# Refining a helical minibinder against a HicB-family antitoxin

The target was a HicB-family antitoxin from a type II toxin-antitoxin system of Trebonia sp.; the sequence used may be one domain of the full protein. In such systems, the antitoxin restrains a partner toxin.

Target sequence: METTTYSALCERAGRWWTIRVPQVDGLTAQVRSLDQAEIVTRQSIARFLGIPPESIRVEVIPDAPAPVARALQARHAARQAAHAAGQATRAALEALAREGCPFHDAATLLGLTPAEIDHYGPAEAAMPGLRDDSGSLETAGQ

The binder was a 66-residue minibinder, two helices joined by a short glycine-containing loop. Both helices were rich in glutamate, lysine and arginine, with hydrophobic residues such as I20, F23, L44 and F51 spaced between them.

Starting binder: SDELQEEYQRLRREARRKAIRKFDKIKEEKGGSEEGQEEIEKVLKEMQEEFEKLEEEFLERERRRQ

Modelled complex:
């Protein structure tokens, strides 16, 4: 599918962010929260041009004071890095599982936080004796 | 707020305002044309490059103050 990138230039106007899209003549939009700017802009472009939202990419460019802009930029970069790390972590856990690596060893290798262990951990690991009431060797290691 | 931060923000806002004035002028002269759309994309690229230069200078000056 062919995609086109549009620029959402956001300026503070009272309690609202006003959005201009230079590539689309006559289109403006408003959001109360900057985190809604991408979604609202994509939907507005799709409606205005009559094209599928899936073909639309939006780059949000806010006009903000330097300390705010620095914080927003850093927070955006952190979210992007966290997303990429999550994708890589899922792929690594799947690969280690296919190799027979126990989850606790995979978690140690990847340096998972307690929250990540709760998130990715199998429910079976929380109840290790349920399936192994026979006293097999597997219960000794779990 | 630090004087360097205020200067950076002022210059960034000026670059943004300059780009917006160019968008308005392109709309008036070439609105809807393929040539106008190409000029808009060029102005957007120039604005983003200016933002990157201003940010880099700001960060370098902050680093030198340490």
């Amino acid at each position: 599918m062919e995609t086109t990138t549009y620029s959402a230039l956001c300026e503070r106007a009272g309690r609202w962010w006003t959005i201009r899209v230079p590539q689309v003549d006559g289109l403006t939009a408003q959001v109360r929260s900057l985190d809604q700017a991408e979604i609202v802009t994509r939907q507005s472009i799709a409606r205005f041009l009559g094209i599928p939202p899936e073909s639309i990419r939006v780059e949000v460019i806010p006009d903000a004071p330097a300390p705010v802009a620095r914080a927003l930029q850093a927070r955006h970069a952190a979210r992007q890095a966290a997303h990429a790390a999550g994708q890589a972590t899922r792929a690594a856990l799947e690969a280690l599982a296919r190799e027979g690596c126990p989850f606790h060893d995979a978690a140690t290798l990847l340096g998972l936080t307690p929250a990540e262990i709760d998130h990715y951990g199998p429910a079976e690991a929380a109840m290790p004796g349920l399936r192994d009431d026979s006293g097999s060797l597997e219960t000794a290691g779990q | 707020s630090d004087e360097l931060q205020e200067e950076y923000q002022r210059l960034r806002r000026e670059a943004r305002r300059k780009a917006i004035r160019k968008f308005d002028k392109i709309k008036e002269e070439k609105g809807g044309s393929e040539e106008g759309q190409e000029e808009i994309e060029k102005v957007l690229k120039e604005m983003q490059e200016e933002f990157e230069k201003l940010e880099e200078e700001f960060l370098e000056r902050e680093r030198r103050r340490q």

Every structure and every verdict on binding below was computed, not measured. The starting design had no confidently predicted placement on the target, so which of its residues touched the target, and where, was an open question. Each trial changed one or two binder residues in the template, the best design so far, and a change was kept only if the prediction improved.

## Trial 1: E41->R + Q48->L

E41->R + Q48->L was predicted to be unfavorable for binding, so the starting design remained the template. Both residues sat on the binder's second helix. The first mutation reversed a charge, and the second replaced a polar amide with a hydrophobic side chain. Neither the old nor the new residues had a reliable position against the target, so the contacts do not explain the result, and the two effects cannot be separated.

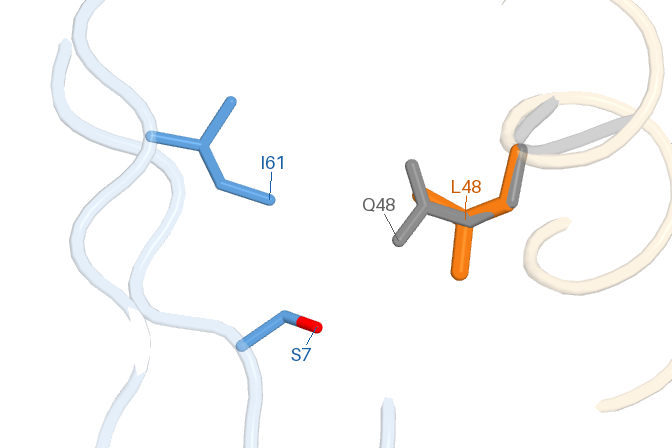
Close-up of Q48->L, with the old binder laid onto the new pose: old side chain gray, new one orange, and target residues S7 and I61 blue. Only one of the repeated predictions is pictured each time, with dashes for its possible hydrogen bonds; only those that persist from model to model count as bonds in the text.

## Trial 2: Q5->Y + R13->N

Q5->Y + R13->N made predicted binding weaker, and the template did not change. Both positions were on the first helix. Q5 gained an aromatic ring, while R13 lost its positive charge and much of its length. With no dependable pose before or after, the model gives no contact-based reason, and either mutation could have been responsible.

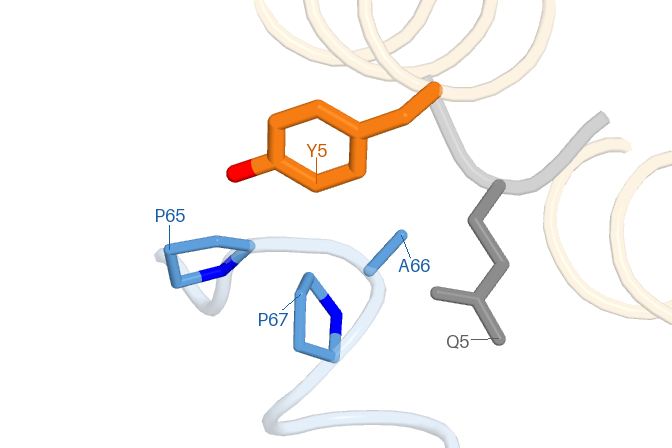
Close-up of Q5->Y, with target residues P65, A66 and P67.

## Trial 3: E41->F

On its own, E41->F seemed to hurt binding in the prediction, and it was not kept. It put a large aromatic ring where the second helix had carried a negative charge. Neither side chain could be placed against the target with confidence, so the cause stays open.

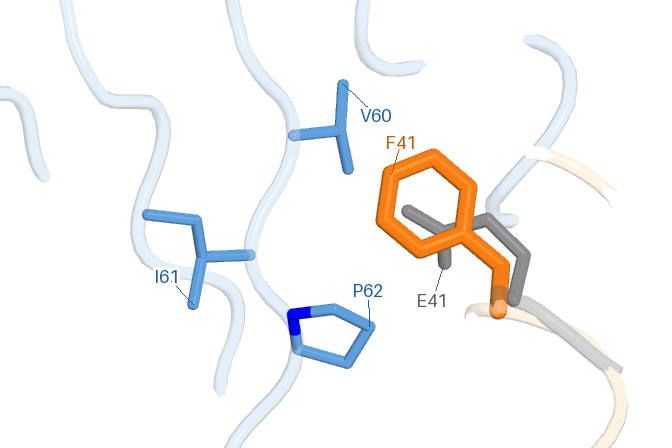
Close-up of E41->F, with the old binder laid onto the new pose and target residues V60, I61 and P62.

## Trial 4: Q5->K + L44->I

Q5->K + L44->I was unfavorable for binding by prediction, leaving the starting design as the template. Q5->K added a positive charge to the first helix. L44->I, on the second, kept the size and greasiness of the side chain but moved its branch point closer to the backbone. Again there were no trustworthy contacts to compare, and the pair cannot be untangled.

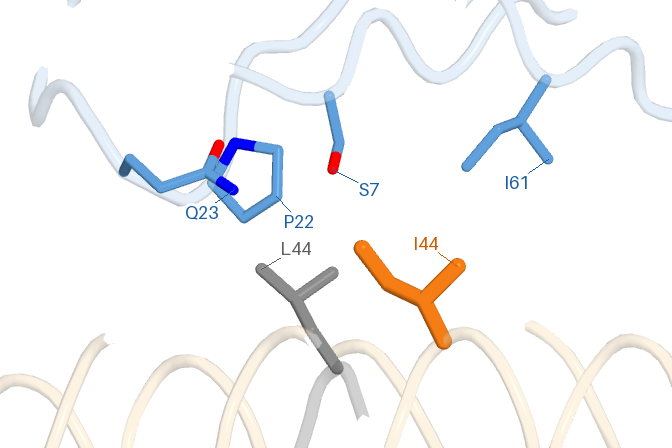
Close-up of L44->I, with target residues S7, P22, Q23 and I61.

## Trial 5: I20->L

I20->L was predicted to make binding much stronger, and it was carried forward into the template. The residue lay on the first helix. I20 had no reliable placement, whereas L20 lightly touched the target's L9, E11 and R20, which lie on its strands. Leucine and isoleucine are equally hydrophobic and differ only in shape, so leucine's shape may have suited this spot better. Contacts this light, though, do not account for so large a gain.

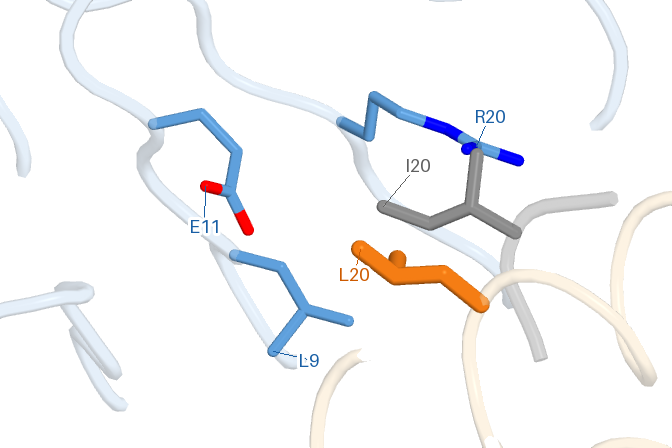
Close-up of I20->L, with target residues L9, E11 and R20.

## Trial 6: E41->N

With L20 in place, E41->N seemed to hurt binding, according to the prediction, and E41 was retained. Both the glutamate and the asparagine made only slight contact with the target's Q23, in a loop. The visible difference was elsewhere: the binder's E55 lost its salt bridge with the target's R70. Losing that charge pairing may have contributed, although E55 itself had not been mutated.

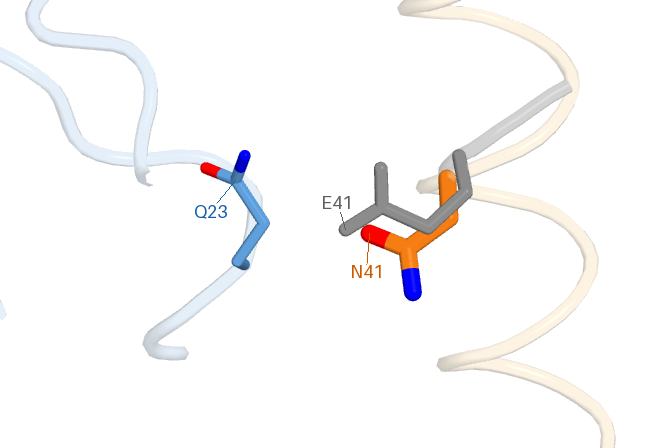
Close-up of E41->N, with target residue Q23.

## Trial 7: Q9->H + R12->K

Q9->H + R12->K was unfavorable for binding in the model, so neither mutation was adopted. In the template, the binder's Q9 lay against the target's P65 and A66, and its side chain hydrogen-bonded to the backbone of A66. R12 rested on A69 and hydrogen-bonded to Q73. Neither H9 nor K12 had a dependable placement. Lysine keeps arginine's charge but lacks its broad, multiply hydrogen-bonding head group, which may have mattered here; the contribution of Q9->H cannot be separated.

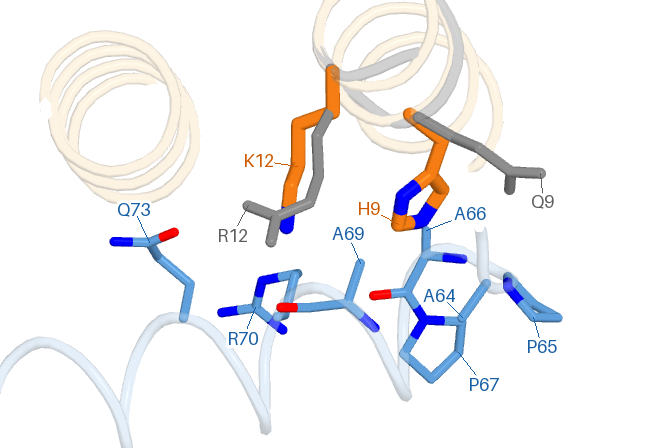
Close-up of Q9->H + R12->K, with the variant laid onto the earlier design's pose and target residues A64, P65, A66, P67, A69, R70 and Q73.

## Trial 8: K27->H + F51->I

K27->H + F51->I made predicted binding far stronger, and both mutations joined I20->L in the template. K27, near the end of the first helix, had packed against the target's D25 and formed a salt bridge with it. H27 still packed there, and its side chain also hydrogen-bonded to the backbone of the target's P22. On the second helix, F51 had only grazed I61 and Q73, and I51 had no lasting contact.

The binder also shifted on the target. Its R12 now packed on D63 and A64 and formed a salt bridge with D63, while Y8 lost R70 and Q9 lost its contacts with P65 and A66. The new charge pairing may be part of the gain, but the trial does not show which mutation drove it.

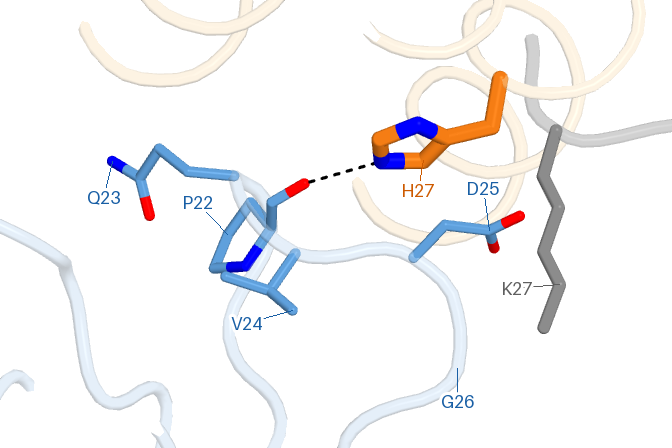
Close-up of K27->H, with target residues P22, Q23, V24, D25 and G26.

## Trial 9: F23->Y

F23->Y seemed to hurt binding badly, as predicted, and F23 stayed. In the template this first-helix phenylalanine packed on the target's L9 and P22. Tyrosine keeps the ring but adds a polar hydroxyl, and no confident placement remained. The likeliest reading is that this greasy contact had no good place for the extra polar group.

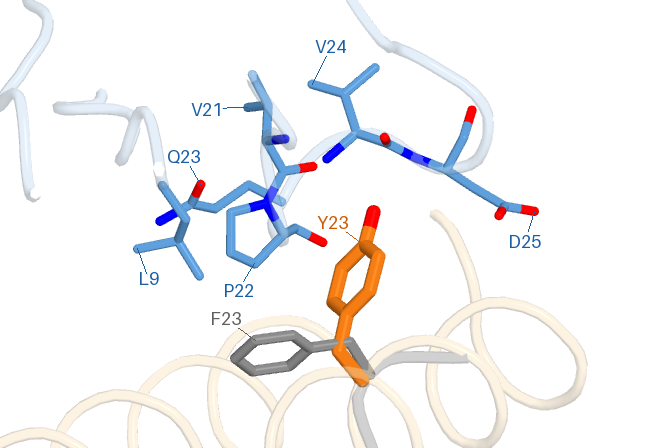
Close-up of F23->Y, with the variant laid onto the earlier design's pose and target residues L9, V21, P22, Q23, V24 and D25.

## Trial 10: L20->F + G32->Q

L20->F + G32->Q was neutral for binding in the prediction, and the template kept L20 and G32. L20 had packed on the target's R20; the larger F20 also reached L9 and E11. In the loop between the helices, Q32 picked up slight contacts with Q23 and D25, and the binder's R16 gained a salt bridge with the target's E11. These added contacts brought no predicted benefit, and the contacts do not show why.

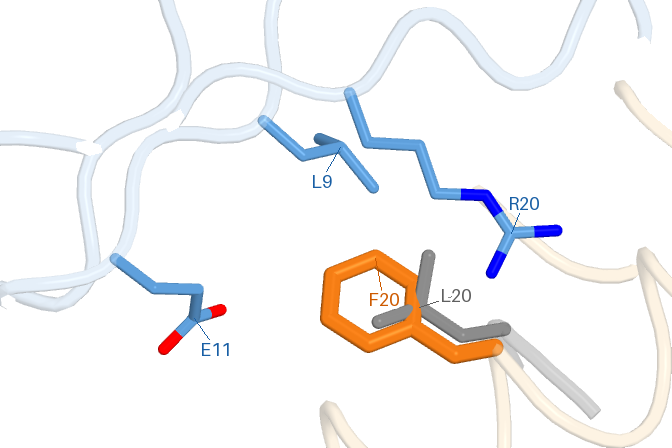
Close-up of L20->F, with target residues L9, E11 and R20.

## Trial 11: H27->G

H27->G made binding weaker by prediction, so the histidine stayed. Glycine has no side chain, so the hydrogen bond to the P22 backbone disappeared and only a faint touch on the target's D25 remained. The binder's R12 also stopped packing on D63. R16 gained a salt bridge with E11, but that evidently did not compensate. The simplest inference is that the imidazole was doing useful work.

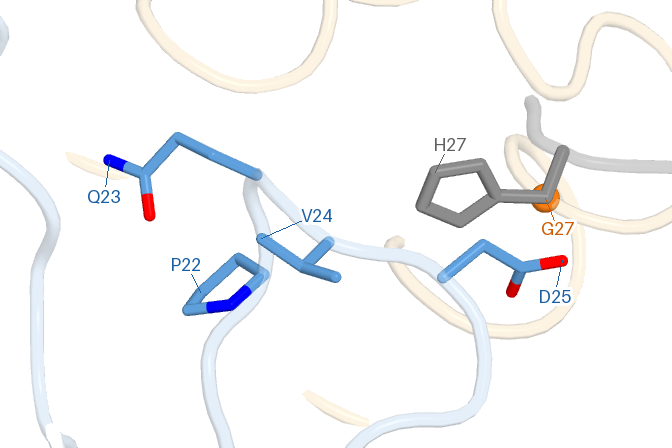
Close-up of H27->G, with target residues P22, Q23, V24 and D25.

## Trial 12: V43->A + E55->K

V43->A + E55->K seemed to hurt binding, again as a prediction, and neither was retained. Position 43 had no lasting target contact before or after. On the same helix, E55 had packed on the target's A66, while K55 packed on A69 instead. Q5 and Y8 gained contacts, but R16 lost its hydrogen bonds to the backbones of I61 and P62, and L44 lost S7. Those losses may outweigh the gains, though the trial does not say which mutation caused them.

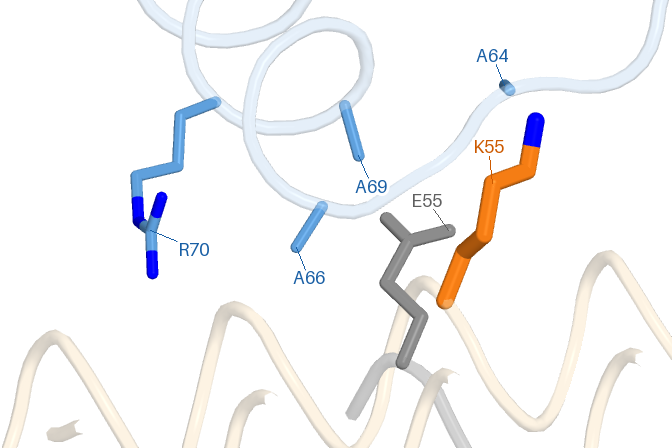
Close-up of E55->K, with target residues A64, A66, A69 and R70.

## Trial 13: R16->M + L44->F

R16->M + L44->F was strongly unfavorable for binding in the model, and the template was unchanged. The side chain of R16, on the first helix, had hydrogen-bonded to the backbones of the target's C10, I61 and P62 and packed on D63. L44, on the second, had packed on S7, L9 and P22. Neither replacement held a reliable position. Methionine cannot make arginine's hydrogen bonds, a probable part of the loss, but the larger ring at position 44 may also have contributed.

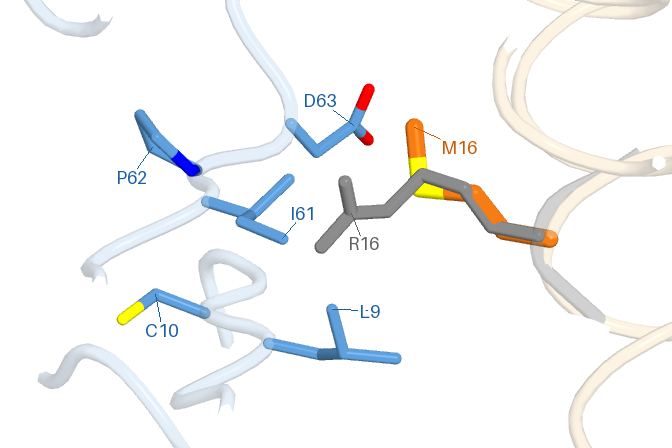
Close-up of R16->M, with the variant laid onto the earlier design's pose and target residues L9, C10, I61, P62 and D63.

## Trial 14: R16->V

R16->V alone made predicted binding much weaker, and R16 was kept. Valine, short and uncharged, had no lasting target contact in place of the arginine's hydrogen bonds and its packing on D63. The binder's R12 picked up a hydrogen bond to the P62 backbone, but it lost A64, and L44 lost L9. Since nothing else was mutated, the drop can be traced to replacing R16, probably because its polar reach was lost.

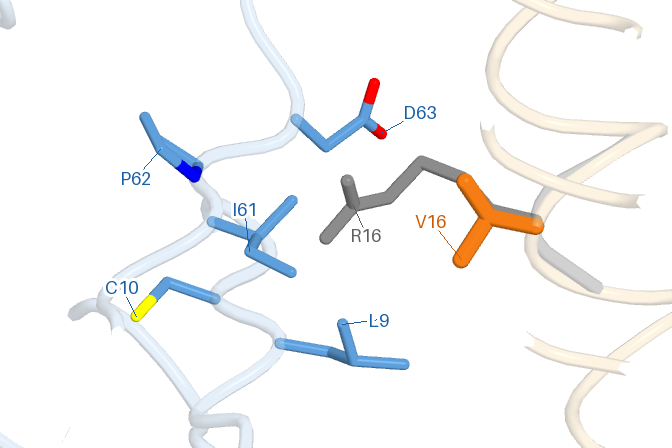
Close-up of R16->V, with target residues L9, C10, I61, P62 and D63.

## Trial 15: E41->N

On this later template, E41->N seemed not to matter for predicted binding, and E41 was left in place. Both side chains hydrogen-bonded to the target's Q23. That shared contact may explain the tie, since either polar group could serve. The same mutation had looked harmful on the earlier template, so its effect appears to depend on how the binder sits.

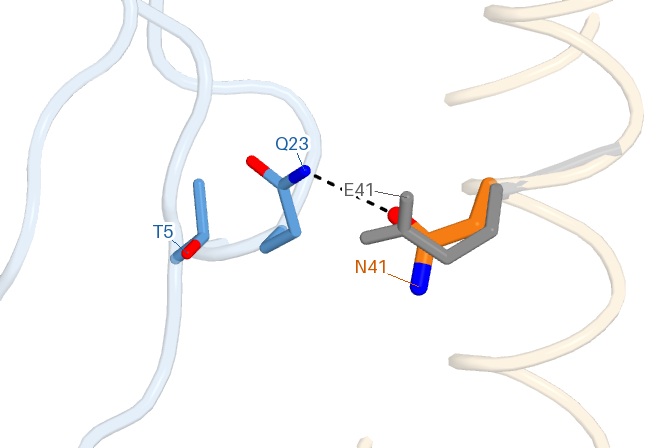
Close-up of E41->N, with target residues T5 and Q23.

## Trial 16: Y8->M + R16->W

Y8->M + R16->W was predicted to be unfavorable for binding, and neither was adopted. Y8 had hydrogen-bonded through its side chain to the backbone of the target's A66; M8 made no lasting contact. W16 packed broadly on L9, I61, P62 and D63, but R16's backbone hydrogen bonds were gone, and R12 no longer packed on D63. Greasy surface apparently did not make up for the lost polar contacts, although the two mutations cannot be weighed separately.

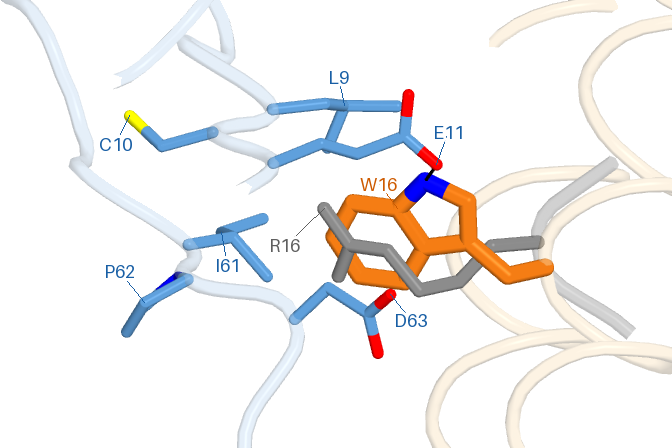
Close-up of R16->W, with target residues L9, C10, E11, I61, P62 and D63.

## The best design

The best design was the template from trial 8, which carried I20->L, K27->H and F51->I. It was predicted to bind far better than the starting design, with a confidently modelled interface.

Final binder: SDELQEEYQRLRREARRKALRKFDKIHEEKGGSEEGQEEIEKVLKEMQEEIEKLEEEFLERERRRQ

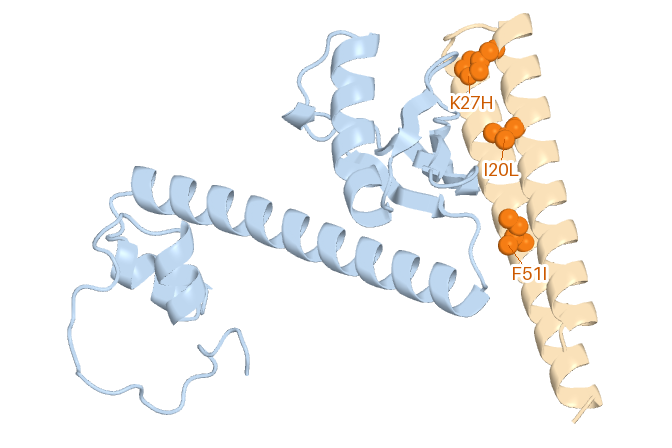
The whole final complex, with the target pale blue, the binder pale orange, and the side chains that differ from the start shown as orange spheres.

## What this target wants from a binder

The predictions favor a binder whose first helix carries most of the interface, with the second helix adding support. Position 16 is the clearest polar anchor. Arginine there reaches the backbones of the target's C10, I61 and P62, and valine alone was much worse. Methionine and tryptophan also did poorly, though each was tested with a second mutation. Nearby, arginine at 12 suits the acidic D63, and tyrosine at 8 can hydrogen-bond to the A66 backbone; the evidence for both comes only from paired changes or from the modelled contacts.

The greasy patch formed by the target's L9 and P22 favors plain hydrophobic side chains. Phenylalanine at 23 fits it, and even one added hydroxyl was predicted to be costly. Leucine at 44 packs there too, but its replacements were tried only in pairs. At 20, leucine was far better than isoleucine, while phenylalanine, tested alongside a loop change, gave no further gain.

Near the target's P22 and D25, the predictions favor histidine at 27 over glycine. Its advantage over lysine is less certain, because that change came together with F51->I. At 41, a polar side chain able to hydrogen-bond to Q23 is enough in the final pose, where glutamate and asparagine were equivalent.

What the predictions advise against is trading the arginine at 16 for a hydrophobic residue, putting polar groups into the L9 and P22 patch, or removing the side chain at 27. They also caution against counting contacts as gains in themselves: several variants made new ones and were still predicted to bind no better, or worse.